The starting design is a 79-residue minibinder modelled against the delta subunit of an archaeal 2-oxoglutarate oxidoreductase.

Target sequence: MSLNQQTQVSTRGKKSFEVLVIKDRCKECSLCIELCPPKILERDSSYNRFGYRPTRVTDNSKCVGCRICEYACPEFAIFVKEVKQ

Starting design: SINYYRRRVRRIIAQDSDDAIDRLHDINYILSMRLLRAMRRIKKNGPEPYSDAMIEFMMILSVARMIVRYVKRRMGLNQ

The binder's second helix lies across target L31, E34, L35 and A72 through F76, while its third helix covers target E70, Y71, F76 and F79. All structures and binding effects here are computed estimates, still to be confirmed by experiment. Residues belong to the binder unless marked as the target's. Each variant is made from the reference, the best design so far.

## Variant 1

What happens with Y29K, S32N and R40K together? The variant comes out behind in the prediction. N32 keeps the serine's hydrogen bond to the target A72 backbone, but K29 only grazes target P74, where tyrosine rested, and K40 loses the salt bridge to target E34. The cost cannot be assigned to one substitution.

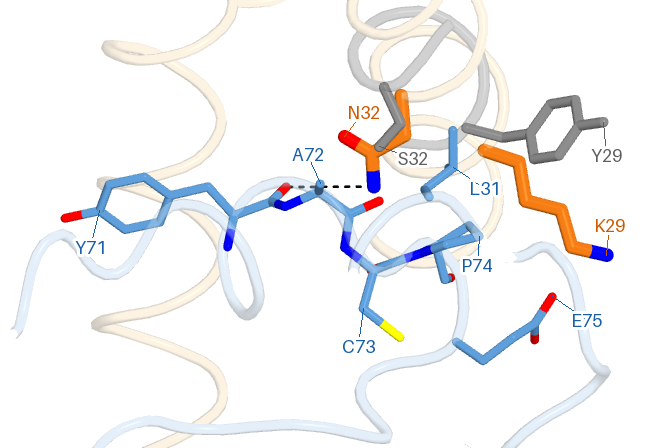
S32N and Y29K near target A72, P74 and E75, with old side chains gray, new ones orange and target residues blue. Dashes in these pictures mark polar contacts in a single prediction; only those that persist from model to model count as bonds in the text.

## Variant 2

How do N28F, L36H and A64Q fare? They are predicted to diminish binding. F28 touches more surface but cannot make asparagine's hydrogen bond to the target C73 backbone. H36 gains a hydrogen bond to target E34 and loses contact with target L35. These losses may outweigh Q64's new bond to the target Y71 backbone.

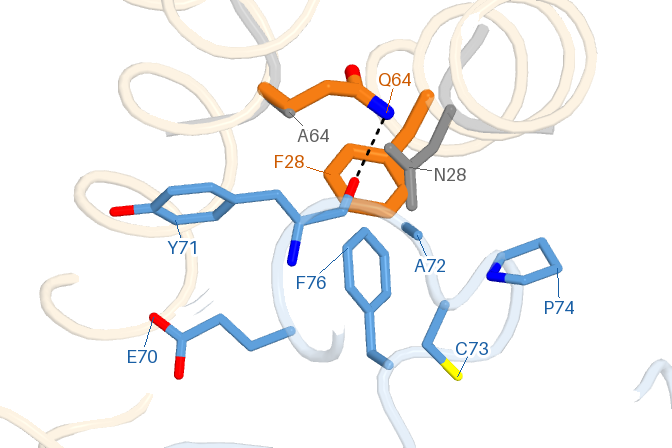
N28F and A64Q beside target Y71, C73 and F76.

## Variant 3

What about H25K, M39Y and A64H? Predicted affinity increases, and this becomes the reference. K25 trades histidine's hydrogen bonds to target P74 and E75 for a salt bridge with the latter. Y39 lies against target L35, as methionine did. H64 reaches the target Y71 backbone with a hydrogen bond that alanine's side chain cannot offer. The new polar pairings plausibly help, though neither is isolated.

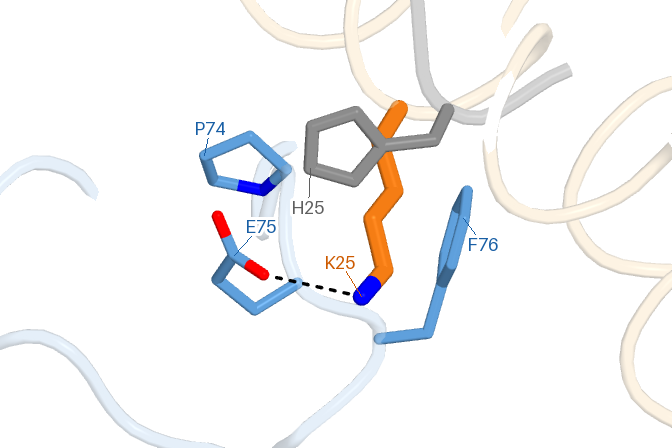
H25K beside target P74, E75 and F76.

## Variant 4

What does Y29K do alone? Predicted affinity is essentially unchanged, and tyrosine stays. Lysine loses target L31 but still meets target P74, suggesting that the ring is dispensable and that variant 1's setback involved its other substitutions.

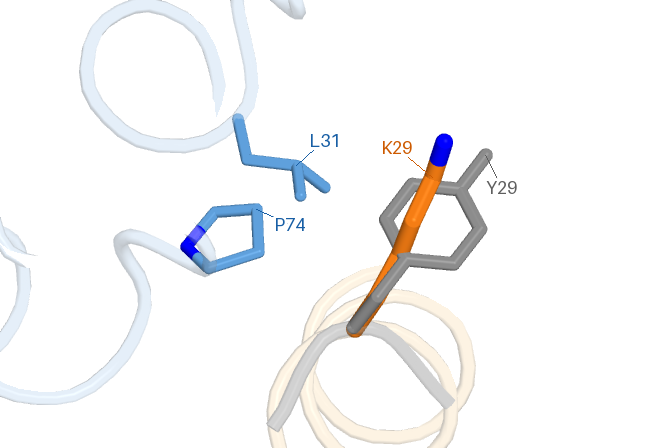
Y29K near target L31 and P74.

## Variant 5

How does the binder take L35P, Y39N and R40K? They are expected to reduce affinity sharply. Both P35 and N39 lose their predecessors' hold on target L35, although K40 keeps the salt bridge to target E34. Proline may also distort the second helix, since it lacks a backbone NH.

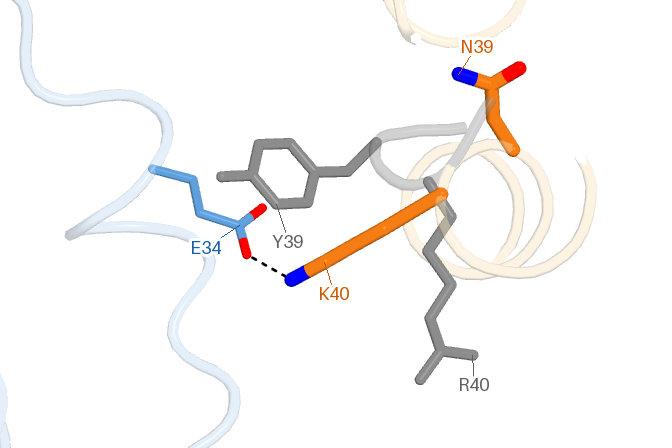
Y39N and R40K near target E34, with the old binder laid onto the new pose.

## Variant 6

Does Y39F change anything? The prediction stays about level, so Y39 remains. Either ring rests against target L35, and the hydroxyl appears to add little.

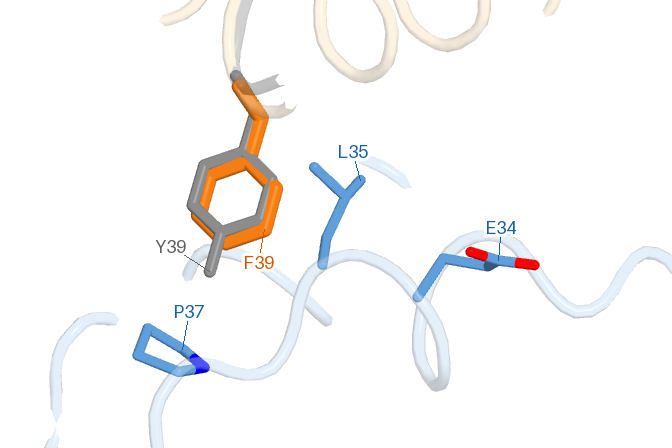
Y39F near target E34, L35 and P37.

## Variant 7

What follows from L35Q, L61V and R65Q? Predicted affinity decreases. V61 and Q65 still contact target Y71, and Q65 adds a hydrogen bond to it. Q35, however, only brushes target L35. Weakening that leucine pairing is a plausible cause, though the substitutions are not separated.

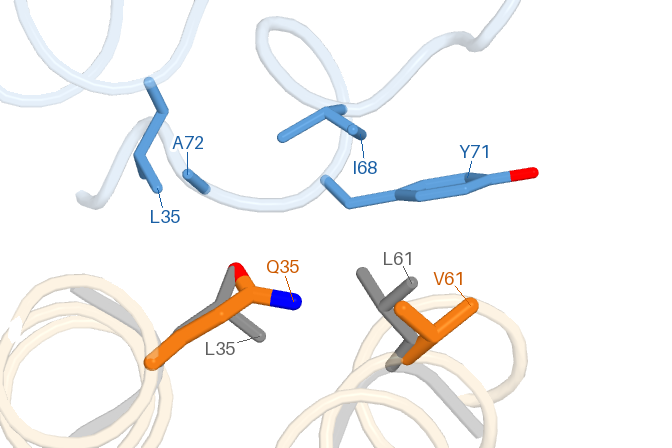
L35Q and L61V near target L35, I68 and Y71.

## Variant 8

Where do S32L, R40H and L77Y lead? The variant falls far behind in the prediction. L32 cannot form serine's hydrogen bond to the target A72 backbone, H40 loses the salt bridge to target E34, and Y77 leaves target F79. N28 also loses its bonds to the target backbone, perhaps because the bulkier leucine displaces the helix.

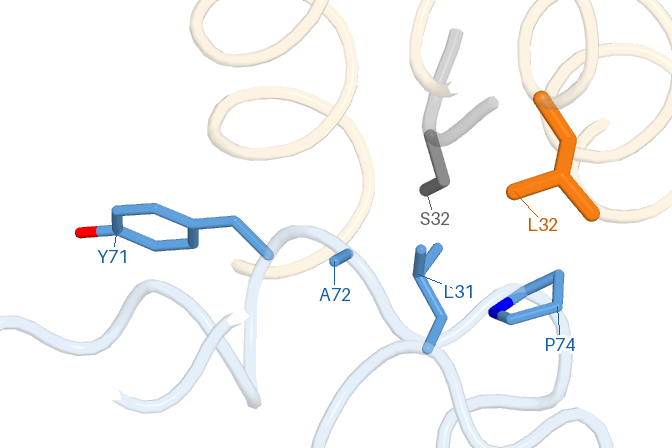
S32L among target L31, A72 and P74.

## Variant 9

What is the effect of H64F alone? It is predicted to diminish binding greatly. Phenylalanine contacts target Y71 and A72 but cannot donate histidine's hydrogen bond to the target Y71 backbone. This position seems to need a polar group more than a ring.

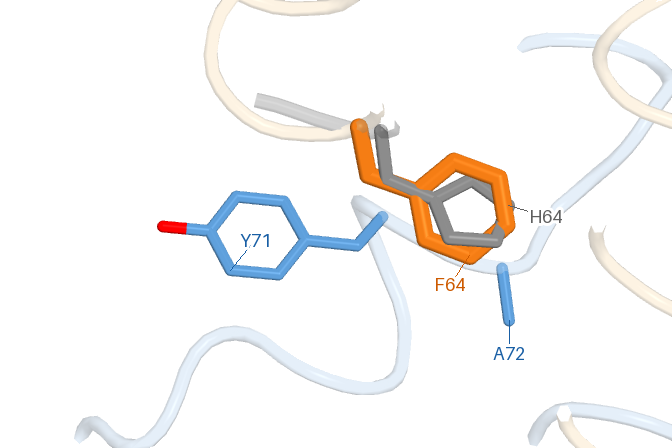
H64F beside target Y71 and A72.

## Variant 10

Does Y50S matter? Expected affinity hardly moves, and the substitution is not kept. This loop position makes no lasting contact with the target as either residue.

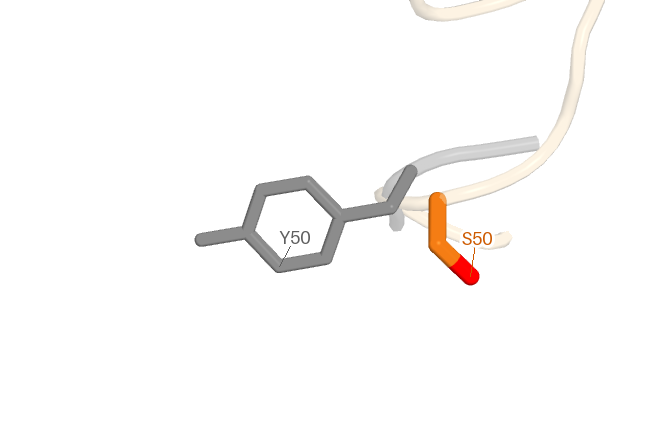
Y50S, with no target residue close enough to be drawn.

## Variant 11

How do K25I, L35Y and V68H compare with the reference? Predicted affinity decreases steeply. I25 gives up the salt bridge to target E75. Y35 still contacts target L35, and H68 adds hydrogen bonds to the backbone of target E70 and Y71. The lost charge pair, or crowding by the larger side chains, may outweigh those additions.

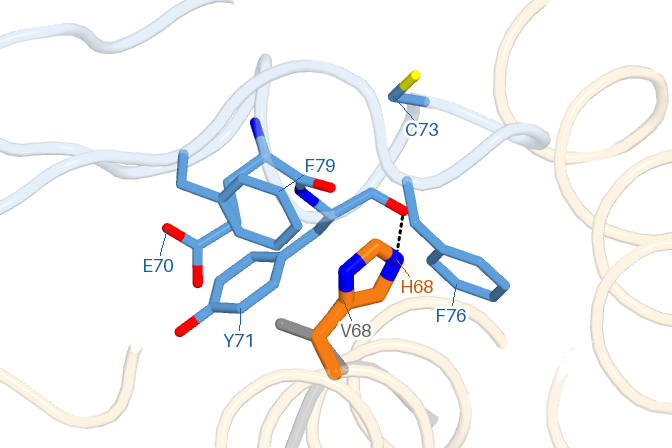
V68H among target E70, Y71 and F76.

## Variant 12

What do Y39V, K72H and M75L bring? They are expected to reduce affinity substantially. V39 still reaches target L35, but H72 loses lysine's salt bridge to target E70. L75 gives up methionine's contact with target F79 and only skims target R25. H64's bond to the target backbone also disappears, so several losses may add up.

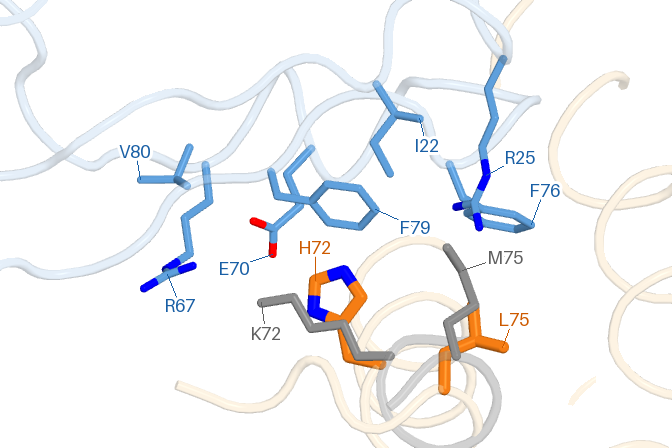
K72H and M75L near target R25, E70 and F79.

## Variant 13

What is the result of N28K, L36F and V71I? The variant comes out far behind in the prediction. K28 retains the hydrogen bonds to the target Y71 and C73 backbone but loses target P74, while I71 stays against target F76. F36 keeps target L31 but loses target E34 and L35, and R40's salt bridge breaks. The larger residues may fit this surface poorly.

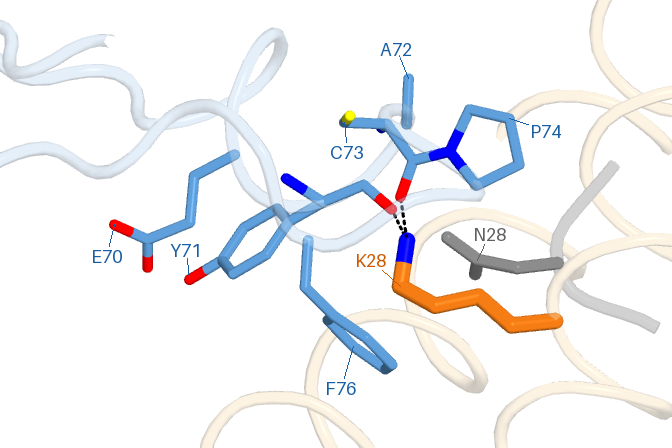
N28K near target Y71, C73 and F76.

## Variant 14

What does Q79F do at the binder's C-terminus? It is predicted to boost binding and becomes the reference. Glutamine had no stable contact in the previous reference, whereas phenylalanine settles against target L20, F79 and K81. Covering this largely nonpolar patch on the target's strands probably explains the gain.

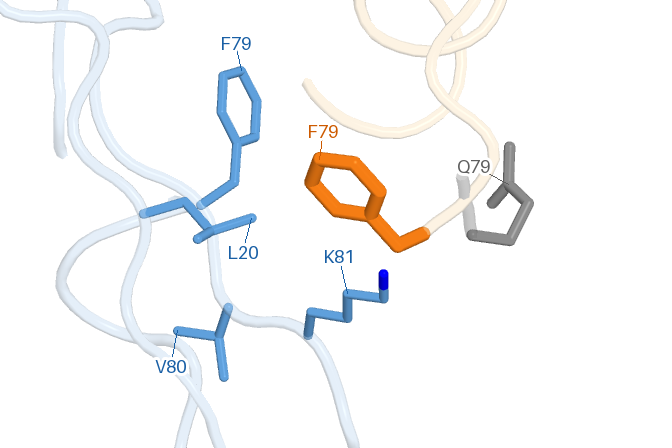
Q79F beside target L20, F79 and K81.

## Variant 15

How does L35E perform? Predicted affinity decreases markedly. Glutamate loses contact with target L35 and scarcely reaches target A72. A charge probably suits this nonpolar patch poorly, in keeping with the setback when glutamine was among the substitutions here.

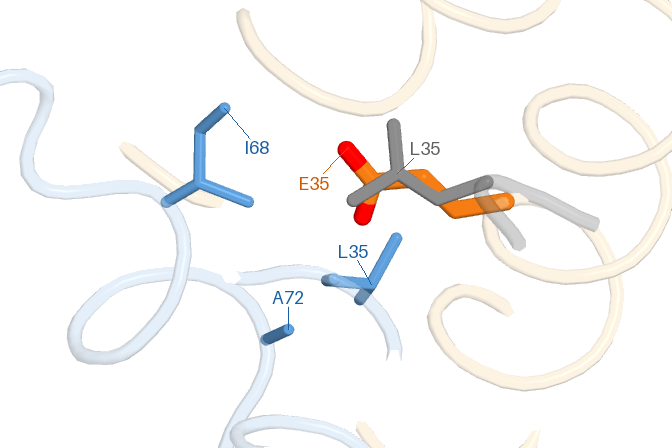
L35E near target L35, I68 and A72.

## Variant 16

What happens with K72Y? It is expected to reduce affinity. Tyrosine keeps contact with target E70 and F79 but replaces the salt bridge to target E70 with a hydrogen bond. Lysine's charge pairing seems worth more than relief from the nearby positive charge of target R67.

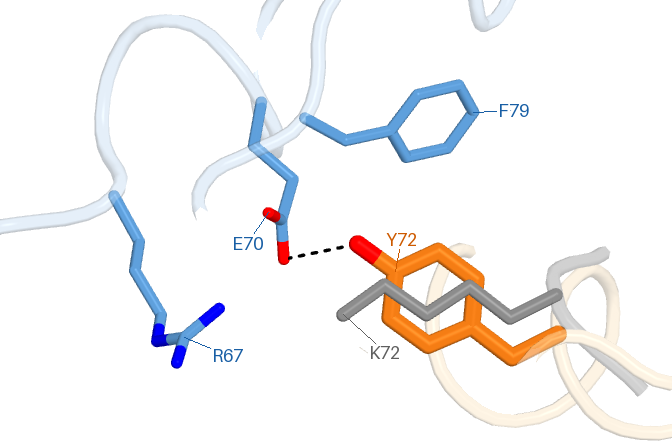
K72Y near target R67, E70 and F79.

## Variant 17

Where do K25R, H64Q and F79Q leave the design? It is roughly even with the reference in the prediction and is not adopted. R25 touches target E75 without the salt bridge, and Q79 gives up most of phenylalanine's contacts. Q64 preserves the bond to the target Y71 backbone, consistent with a need for a donor there. The contacts do not explain why the losses cost so little.

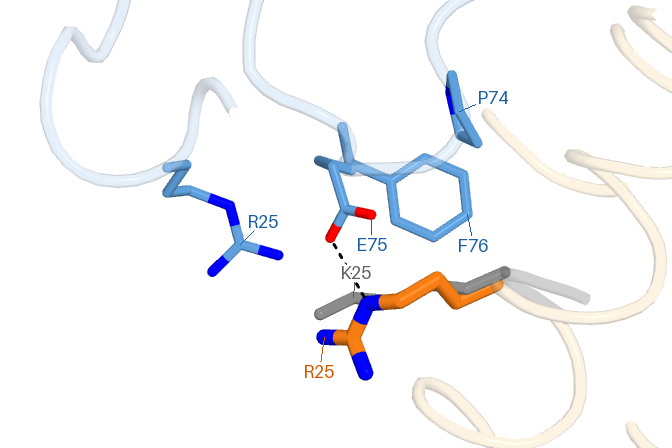
K25R near target R25, E75 and F76.

## Variant 18

What about L61M, V68M and M75Q? Predicted binding is much the same, and the reference stands. M61 extends from target Y71 to target I68, and M68 adds target F76 and F79. Q75 exchanges contact with target F79 for a hydrogen bond to target R25. These positions may be tolerant, or the effects may cancel.

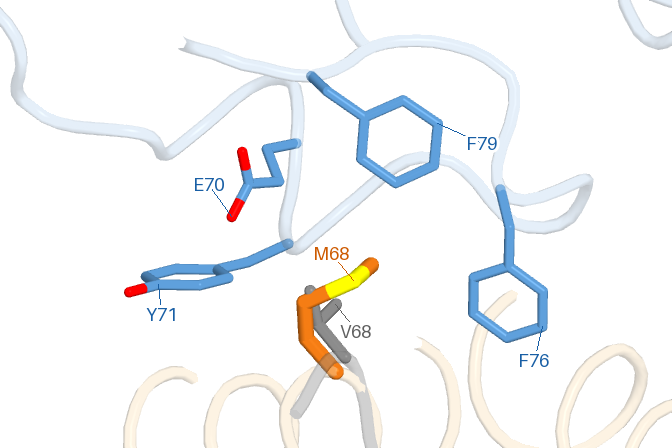
V68M among target E70, Y71, F76 and F79.

## Variant 19

What does R40K do by itself? Expected affinity holds steady, and arginine is retained. Lysine forms the same salt bridge to target E34, so either positive side chain appears to serve.

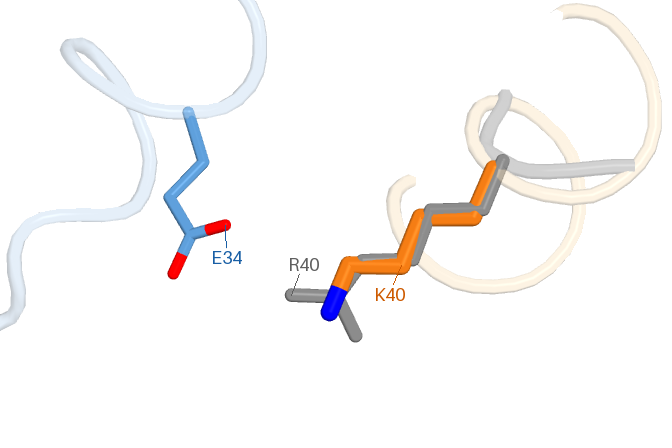
R40K beside target E34.

## What the target favors

The best design is variant 14, which carries H25K, M39Y, A64H and Q79F. It comes out far ahead of the start in the prediction, with a confidently modelled interface.

Final design: SINYYRRRVRRIIAQDSDDAIDRLKDINYILSMRLLRAYRRIKKNGPEPYSDAMIEFMMILSVHRMIVRYVKRRMGLNF

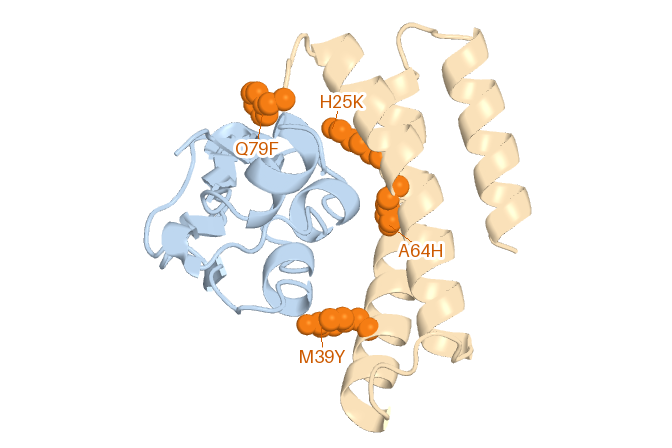
The final complex, with the target pale blue, the binder pale orange and side chains that differ from the start as orange spheres.

The predictions favor nonpolar cover for target L31 and L35, supplied by L35, L36 and an aromatic residue at 39. Phenylalanine at 79 extends that cover to target L20 and F79, although variant 17 holds level without it. Around target Y71 and F76, nonpolar side chains at 21, 61, 67, 68 and 71 complete the surface.

They also favor hydrogen-bond donors facing the backbone of target Y71 through C73: histidine or glutamine at 64, and the small N28 and S32, whose replacements are tested only in combinations. Positive side chains suit the target's glutamates, with K72 at target E70, arginine or lysine at 40 facing target E34 and, less certainly, K25 at target E75.

Positions 29 and 50 appear tolerant. The clearest things to avoid, according to the predictions, are a negative charge at 35, a purely nonpolar ring at 64 and loss of the positive charge at 72.